# Design review: a nanobody against a RAMA domain-containing protein

## The starting design and its pose

The target was a RAMA domain-containing protein from Streptomycetaceae, possibly just one domain of it, and the binder was a nanobody (VHH). All structures and binding outcomes here were computed, and none came from an assay.

Target sequence: MTVVIRVSLPNATVETKTVGDDIHIDIRVAEDGSDSATSTTPGGLAPMLERGDLVAGEELYWSRPRLGVKHLATVLPNGWLQFDGKAYRTPSGAAVAAAHTAADGWTAWRRSRDGVIIGSLRNQD

Starting design: DVQLVESGGGLVQPGGSLRLSCAASESIDDNMVLAWYRQGPGEQRELVAVIIEGGGTQYADSVKGRFTISRDNAKNMVYLLMSNLRPEDTAVYYCNRNASSPWGQGTQVTVSS

The two are predicted to dock like this:
Amino acid sequence: MTVVIRVSLPNATVETKTVGDDIHIDIRVAEDGSDSATSTTPGGLAPMLERGDLVAGEELYWSRPRLGVKHLATVLPNGWLQFDGKAYRTPSGAAVAAAHTAADGWTAWRRSRDGVIIGSLRNQD
Amino acid sequence: DVQLVESGGGLVQPGGSLRLSCAASESIDDNMVLAWYRQGPGEQRELVAVIIEGGGTQYADSVKGRFTISRDNAKNMVYLLMSNLRPEDTAVYYCNRNASSPWGQGTQVTVSS
């Protein structure tokens, strides 16, 4: 059986996701003067920014001494992480980019000002 | 690697507007993250606005609703449109690709009556 869903909305984005036996369809329509609104999706660091545990523009690092490298990243205002000229919504996305393999950014990245692993900041409800 | 040169600063009265420009030495595209920072007298440099992959934008709370970052890939330019300027916006403004990259000379913005 084929189901056809047609969307006739200007500037609309459509995302579909299978959740259990259901298909969730999320339709987002950009508002006037907000053609960049989709970029405002909160990043993984957003809760830490809201609490003040991280500050936008702050440096994070991941030291990998066996490889002789130290990766540097910058916290972005909406909780994204900038690494090597690109932005990642989550710390793990940035860590995978840095390592070129599977990596857990919540244990990799540390706050440069004191060395705290950012994963330790995560559950501060 | 990519060199960025800021321009467009000046003296403006409160409530006024300015557009800062950032000229890139190499082609820029939608994959490149570019940001504006500022440093006021005796203050630490702070991130003001960023444009990310896909054209998405993010702003510091202090400028949200007043500043707009944009880019023109055909001209290798990044812009910061500043509206409703306040005396506390007085600073040297810098554009940068990475916080760890060398900083340019910046462009001075002075908001004073």
């Amino acid at each position: 059986m084929t189901v056809v869903i047609r969307v006739s909305l200007p500037n609309a984005t459509v995302e579909t996701k299978t959740v259990g036996d259901d298909i969730h369809i999320d339709i987002r329509v950009a508002e006037d003067g907000s053609d960049s609104a989709t970029s405002t999706t909160p990043g993984g660091l957003a809760p830490m920014l809201e609490r003040g545990d991280l500050v936008a523009g702050e440096e994070l690092y991941w030291s990998r001494p066996r490889l002789g490298v130290k990766h540097l990243a910058t916290v972005l205002p909406n909780g994204w992480l900038q690494f090597d000229g690109k932005a990642y919504r989550t710390p793990s996305g940035a860590a995978v980019a840095a390592a070129h393999t599977a990596a857990d950014g919540w244990t990799a990245w540390r706050r440069s000002r004191d060395g705290v692993i950012i994963g330790s900041l995560r559950n501060q409800d | 690697d990519v060199q960025l040169v800021e321009s467009g600063g000046g003296l403006v009265q409160p409530g006024g507007s300015l557009r800062l420009s950032c000229a890139a030495s190499e082609s820029i595209d939608d994959n490149m993250v570019l940001a504006w920072y500022r440093q006021g007298p005796g203050e630490q440099r702070e991130l003001v606005a960023v444009i990310i992959e896909g054209g998405g934008t993010q702003y510091a709370d202090s400028v949200k609703g007043r500043f707009t970052i944009s880019r023109d890939n055909a001209k290798n330019m990044v812009y910061l449109l500043m509206s409703n300027l306040r005396p506390e916006d007085t600073a040297v403004y810098y554009c940068n690709r990475n916080a760890s990259s060398p900083w340019g000379q910046g462009t001075q913005v002075t908001v004073s009556s």

Residues are numbered sequentially along each chain, not by an antibody scheme.

The nanobody sat across a patch of strands and loops. In CDR1, V33 packed against target Q82, G85, K86 and A87 and formed a backbone-to-backbone hydrogen bond with G85. Framework residue L47 lay on target G57 and P77.

In CDR2, V50 rested on target L76, I52 met target W80 and A87, and the T57 backbone hydrogen-bonded to target S39. Binder Q58 lay against target P77 and N78, bonding to the N78 backbone. In CDR3, the R97 backbone bonded to target Q82.

Each mutant was made from, and compared with, the best design up to that point, called the parent sequence. Mutations always refer to the binder.

## CDR1 and CDR3

The L34M mutant, modelled with the target, was seemingly a weaker binder than the parent sequence. L34 in CDR1 had no consistent target contact, and with methionine the complex could not be placed reliably. No lost contact explained this, though leucine may have supported the nanobody's own fold better.

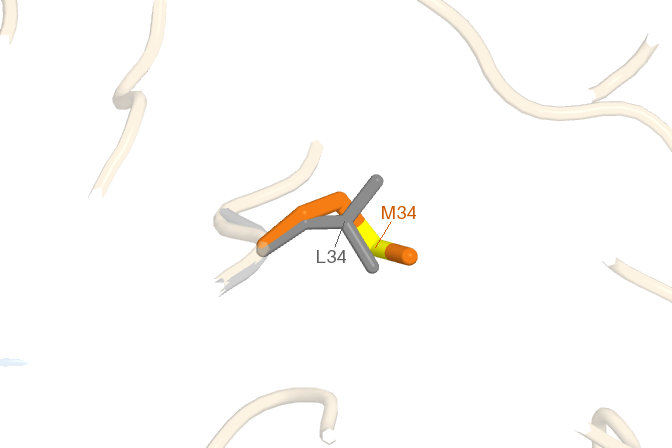
L34M on the earlier design's pose, with no target residue near enough to draw; in close-ups the old side chain is gray, the new one orange and target residues blue. These views use one predicted model apiece and draw its polar contacts as dashes; the text counts only contacts that most of the models share.

S100H raised predicted affinity. The serine in CDR3 had only grazed target L72, whereas histidine packed against target E59, L72 and A73 and hydrogen-bonded to E59. Its ring probably suited this strand surface by offering both a flat face and a donor for the carboxylate. This mutant became the parent sequence.

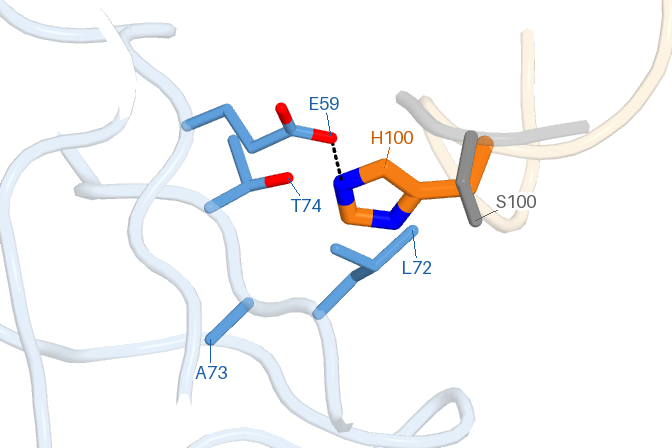
S100H with target E59, L72, A73 and T74.

## CDR2 against target P77, N78 and W80

Incorporating Q58I sharply reduced predicted affinity. In the parent sequence, this CDR2 glutamine lay against target P77, N78 and W80 and bonded to the N78 backbone. The mutant had no dependable pose. Isoleucine branches close to the backbone and has no polar tip, so it presumably could not reproduce that fit.

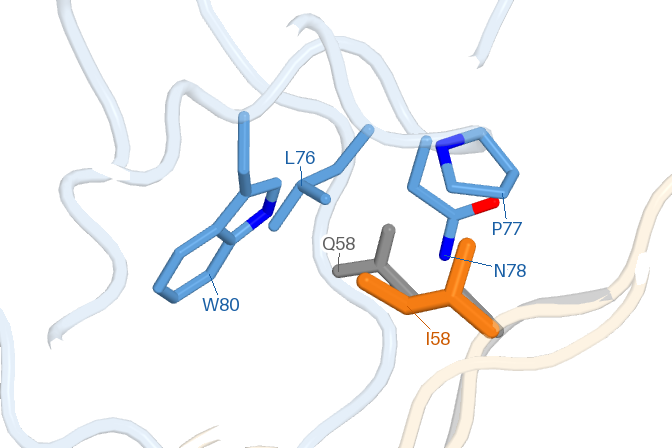
Q58I on the earlier design's pose, with target L76, P77, N78 and W80.

I52L was a large predicted regression from the parent sequence. I52 in CDR2 had packed against target W80 and A87, and leucine left the binding mode uncertain. The two side chains are isomers of similar hydrophobicity, which suggested that the position of the branch mattered here.

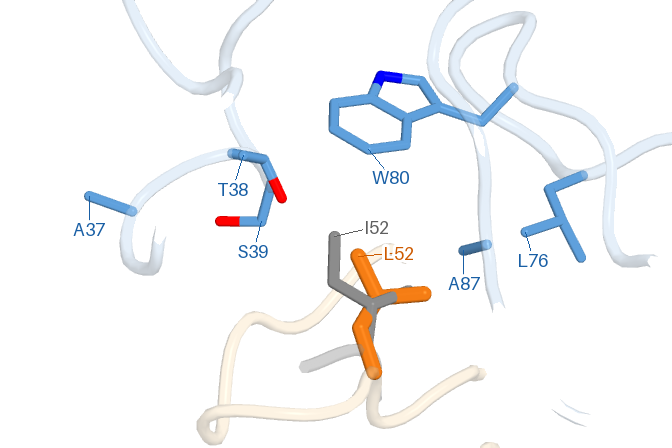
I52L with target A37, T38, S39, L76, W80 and A87.

## CDR3 against target E59 and L72

H100G appeared in the model to impair binding severely. Glycine removed the ring that had bonded to target E59 and covered E59, L72 and A73, and no reliable pose emerged. Besides losing those contacts, the mutation may have made CDR3 more flexible and costlier to order on binding.

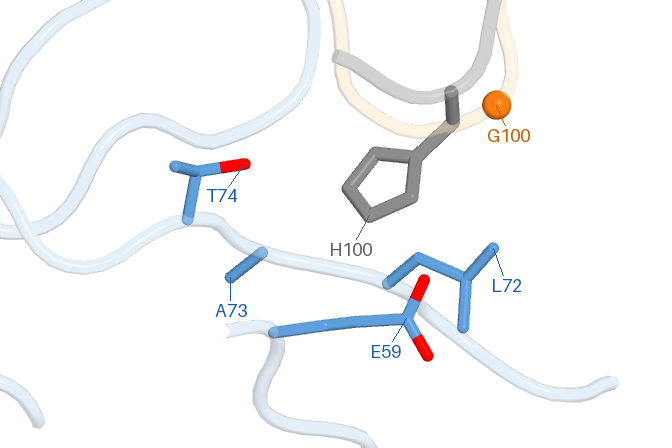
H100G with target E59, L72, A73 and T74.

## The margins of CDR2

Carrying Y59W, the modelled complex appeared less stable than that of the parent sequence. Tyrosine and tryptophan at this CDR2 position both merely brushed target P77. The larger ring added no packing, and the contacts did not account for the decline.

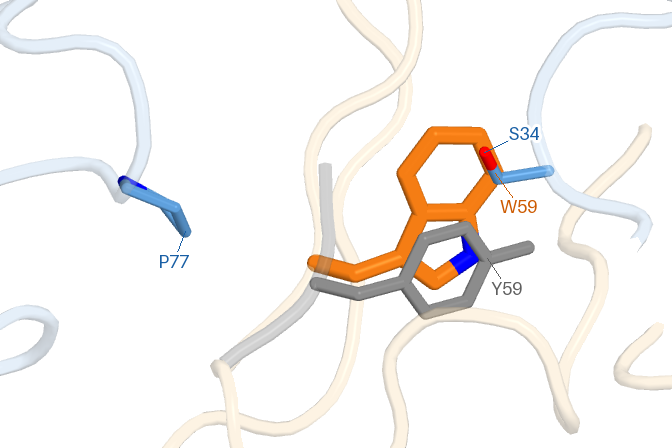
Y59W with target S34 and P77.

The G56E mutant was predicted to be a weaker binder. G56 in CDR2 had made no lasting contact, while glutamate packed against target T40 and the pose shifted. The new contact may have come at the expense of the fit elsewhere, or the loop may have needed glycine's backbone freedom.

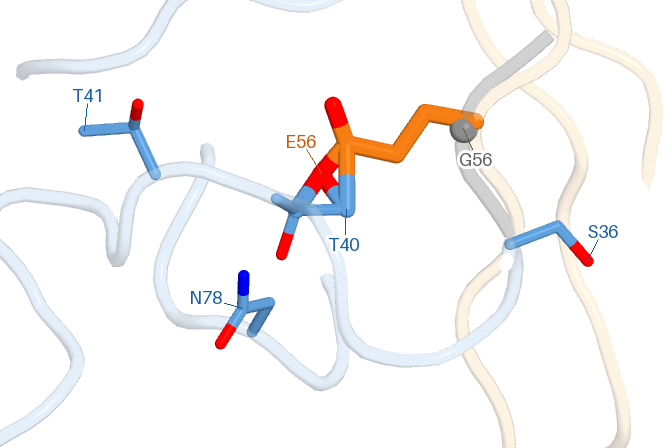
G56E with target S36, T40, T41 and N78.

## CDR3 and CDR1 along the target's strands

H100W lowered predicted affinity by a wide margin. Histidine had packed against target E59, L72 and A73 and bonded to E59, but the tryptophan mutant could not be positioned with confidence. An indole can also donate a hydrogen bond, so its bulk and different geometry were the likelier problems.

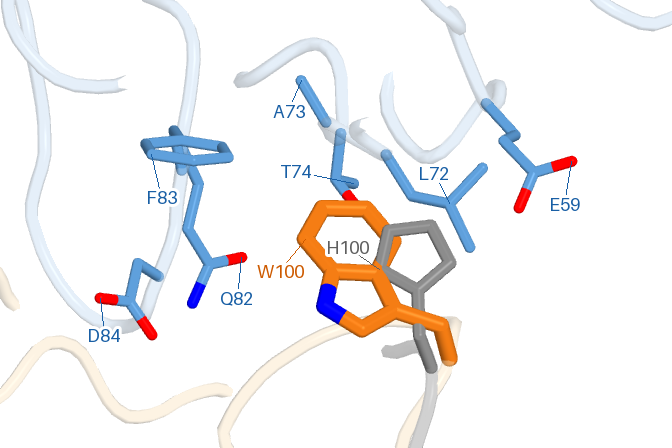
H100W on the earlier design's pose, with target E59, L72, A73, T74, Q82, F83 and D84.

Incorporating V33T reduced computed affinity. Threonine at this CDR1 position kept valine's packing on target Q82 and K86 and its backbone bond with G85. It gained a hydrogen bond to the target A87 backbone, but lost the packing on G85 and A87 as the pose moved. Since the two side chains are similar in shape, the site seemed to prefer a methyl to a hydroxyl.

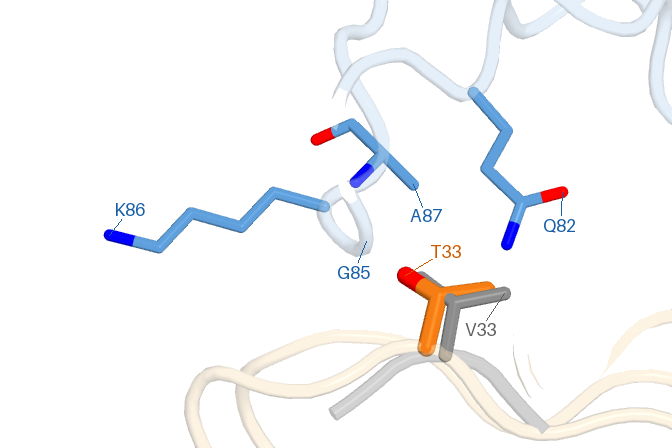
V33T with target Q82, G85, K86 and A87.

M32F marked a steep predicted decline from the parent sequence. M32 in CDR1 had only skimmed target G85, yet phenylalanine left the complex without a credible pose. So light a contact did not explain the loss, although a rigid ring might have disturbed the loop that presents binder V33.

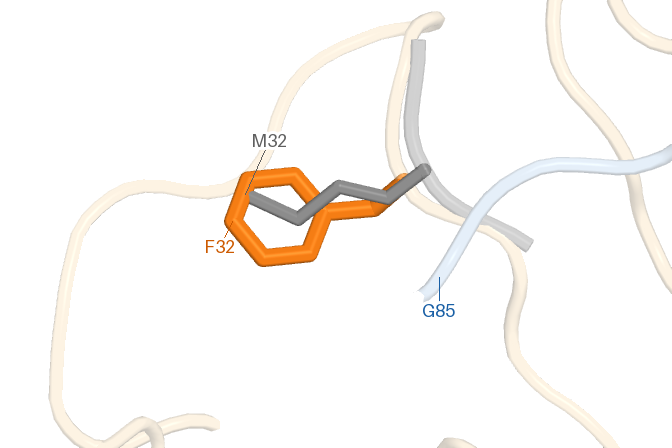
M32F on the earlier design's pose, with target G85.

## CDR2 and CDR1 side chains

When Q58H was modelled, it appeared to weaken binding greatly. Glutamine's packing on target P77, N78 and W80 and its bond to the N78 backbone gave way to an unresolved pose. Histidine can hydrogen-bond, so polarity alone was apparently insufficient. Together with Q58I, this pointed to a need for glutamine's reach and flexible amide.

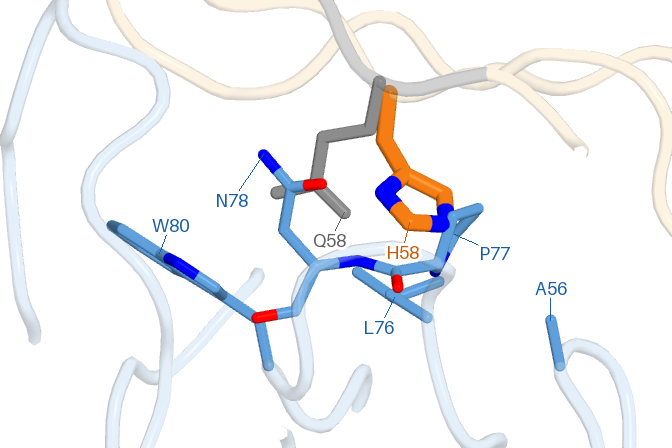
Q58H on the earlier design's pose, with target A56, L76, P77, N78 and W80.

With D29W, the complex was predicted to be less stable than with the parent sequence. Neither residue at this CDR1 position held a persistent target contact, so the interface offered no explanation. The mutation traded a soluble, charged group for a large ring that found no partner on the target.

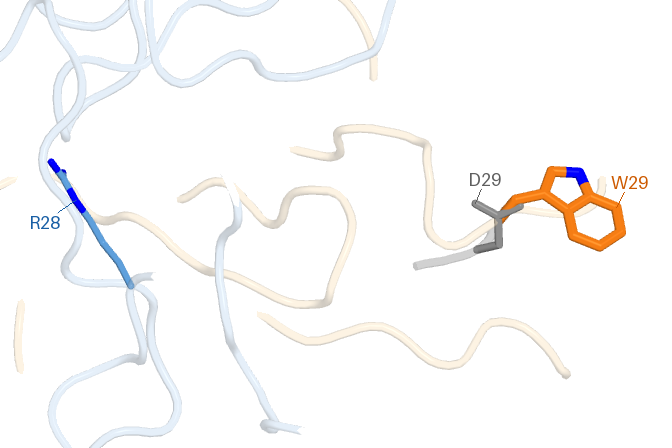
D29W with target R28.

The E53Q mutant was, in the model, a much stronger binder. The glutamate in CDR2 had scarcely reached target S34, whereas glutamine packed against target K86 and A87 and hydrogen-bonded to the A87 backbone. A neutral amide is easier to bury than a carboxylate and can donate a hydrogen bond, which probably let it settle on this strand. This mutant became the parent sequence, retaining S100H.

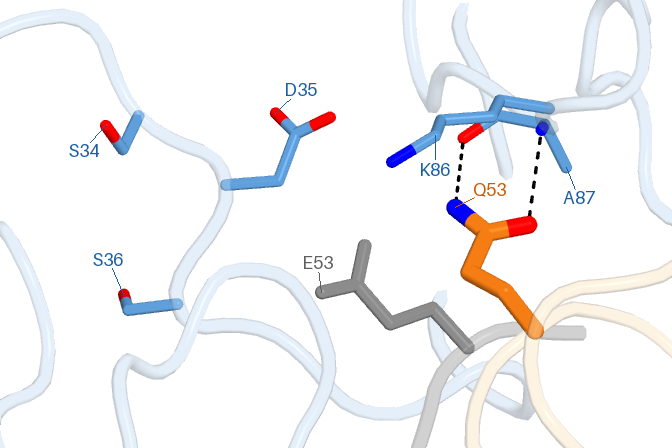
E53Q with target S34, D35, S36, K86 and A87.

Y59S left predicted affinity about the same and was not carried forward. Serine, like tyrosine, made only glancing contact with target P77. The aromatic ring at this CDR2 position therefore seemed dispensable, consistent with the lack of benefit from enlarging it.

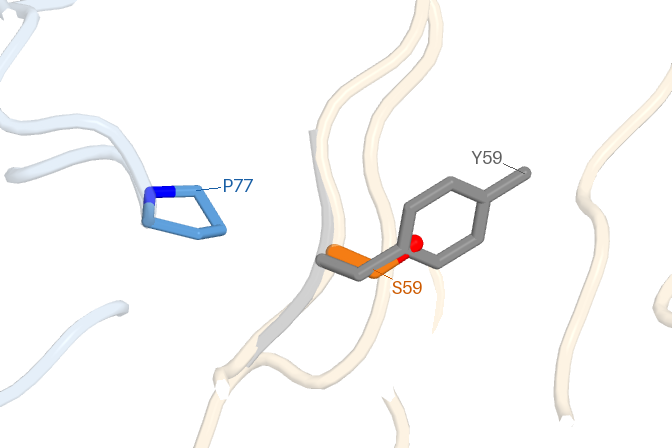
Y59S with target P77.

## CDR3 beside target T74

Incorporating A99S boosted predicted affinity. A99 in CDR3 had already packed against target T74 and bonded to it through the binder backbone. Serine kept both interactions, added a side-chain hydrogen bond to T74 and packed against target E59. Framework residue Y37 also came to rest on target G57. The small hydroxyl likely supplied a polar partner without crowding the strand, and this mutant became the parent sequence.

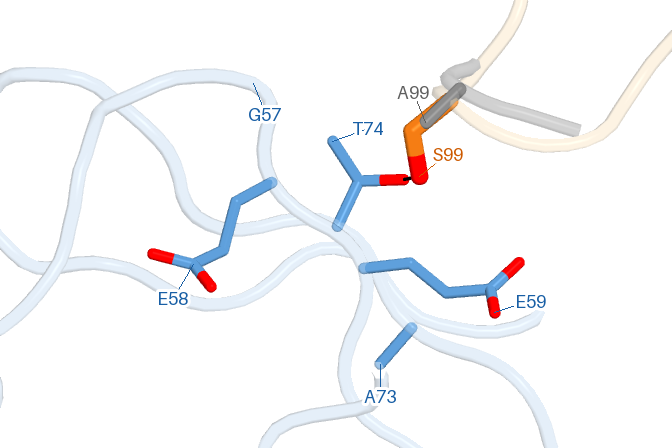
A99S with target G57, E58, E59, A73 and T74.

H100W, now on the background containing Q53 and S99, was a predicted regression from the parent sequence. Histidine here packed only against target L72. Tryptophan covered target E59, L72 and A73, but binder Y37 lost its contact with target G57. The drop was milder than before, and again suggested that the larger ring fitted at a cost to the wider interface.

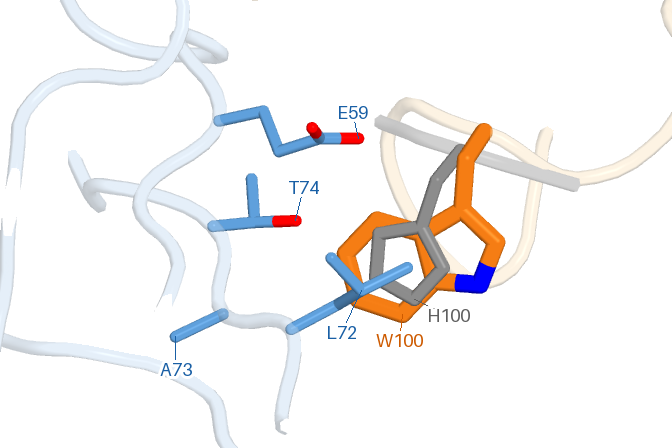
H100W with target E59, L72, A73 and T74.

## The interface as a whole

The best design combined S100H, E53Q and A99S. It was predicted to bind far better than the starting design, and its interface was modelled with confidence.

Final design: DVQLVESGGGLVQPGGSLRLSCAASESIDDNMVLAWYRQGPGEQRELVAVIIQGGGTQYADSVKGRFTISRDNAKNMVYLLMSNLRPEDTAVYYCNRNSHSPWGQGTQVTVSS

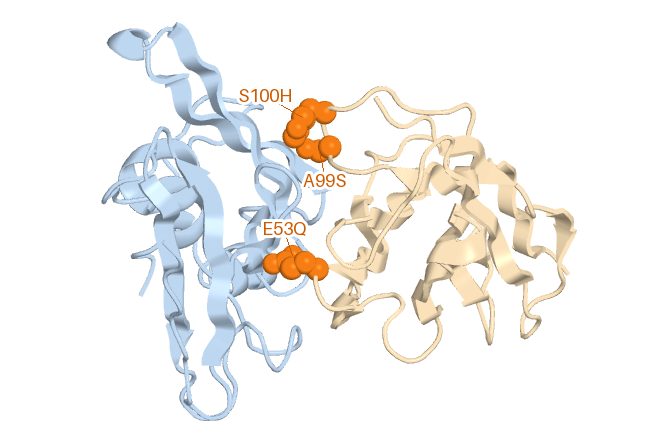
The whole final complex, with the target pale blue, the binder pale orange and side chains that differ from the start shown as orange spheres.

The predictions favored precisely shaped nonpolar side chains at the binder's packing positions: valine at 33 against target Q82, G85 and K86, and isoleucine at 52 against target W80 and A87. Binder Y37, L47 and V50 added packing across target A56, G57, L76 and P77, and the T57 and R97 backbones bonded to target S39 and Q82, though none of these positions was varied.

Around that packing, the models favored neutral polar groups with the right reach. Binder Q53 bonded to the target A87 backbone, Q58 to the S39 and N78 backbones, and S99 to T74. At binder position 100, histidine did better than serine, glycine or tryptophan, although its final contact was with target L72 and its bond to E59 did not persist.

The predictions argued against even conservative swaps at binder positions 33 and 52, replacing Q58, or restoring the charge at 53. They also disfavored large aromatics at 29 and 32, tryptophan at 59 or 100, and the substitutions tried at L34 and G56. An added local contact was a poor guide whenever the pose shifted or another contact was lost.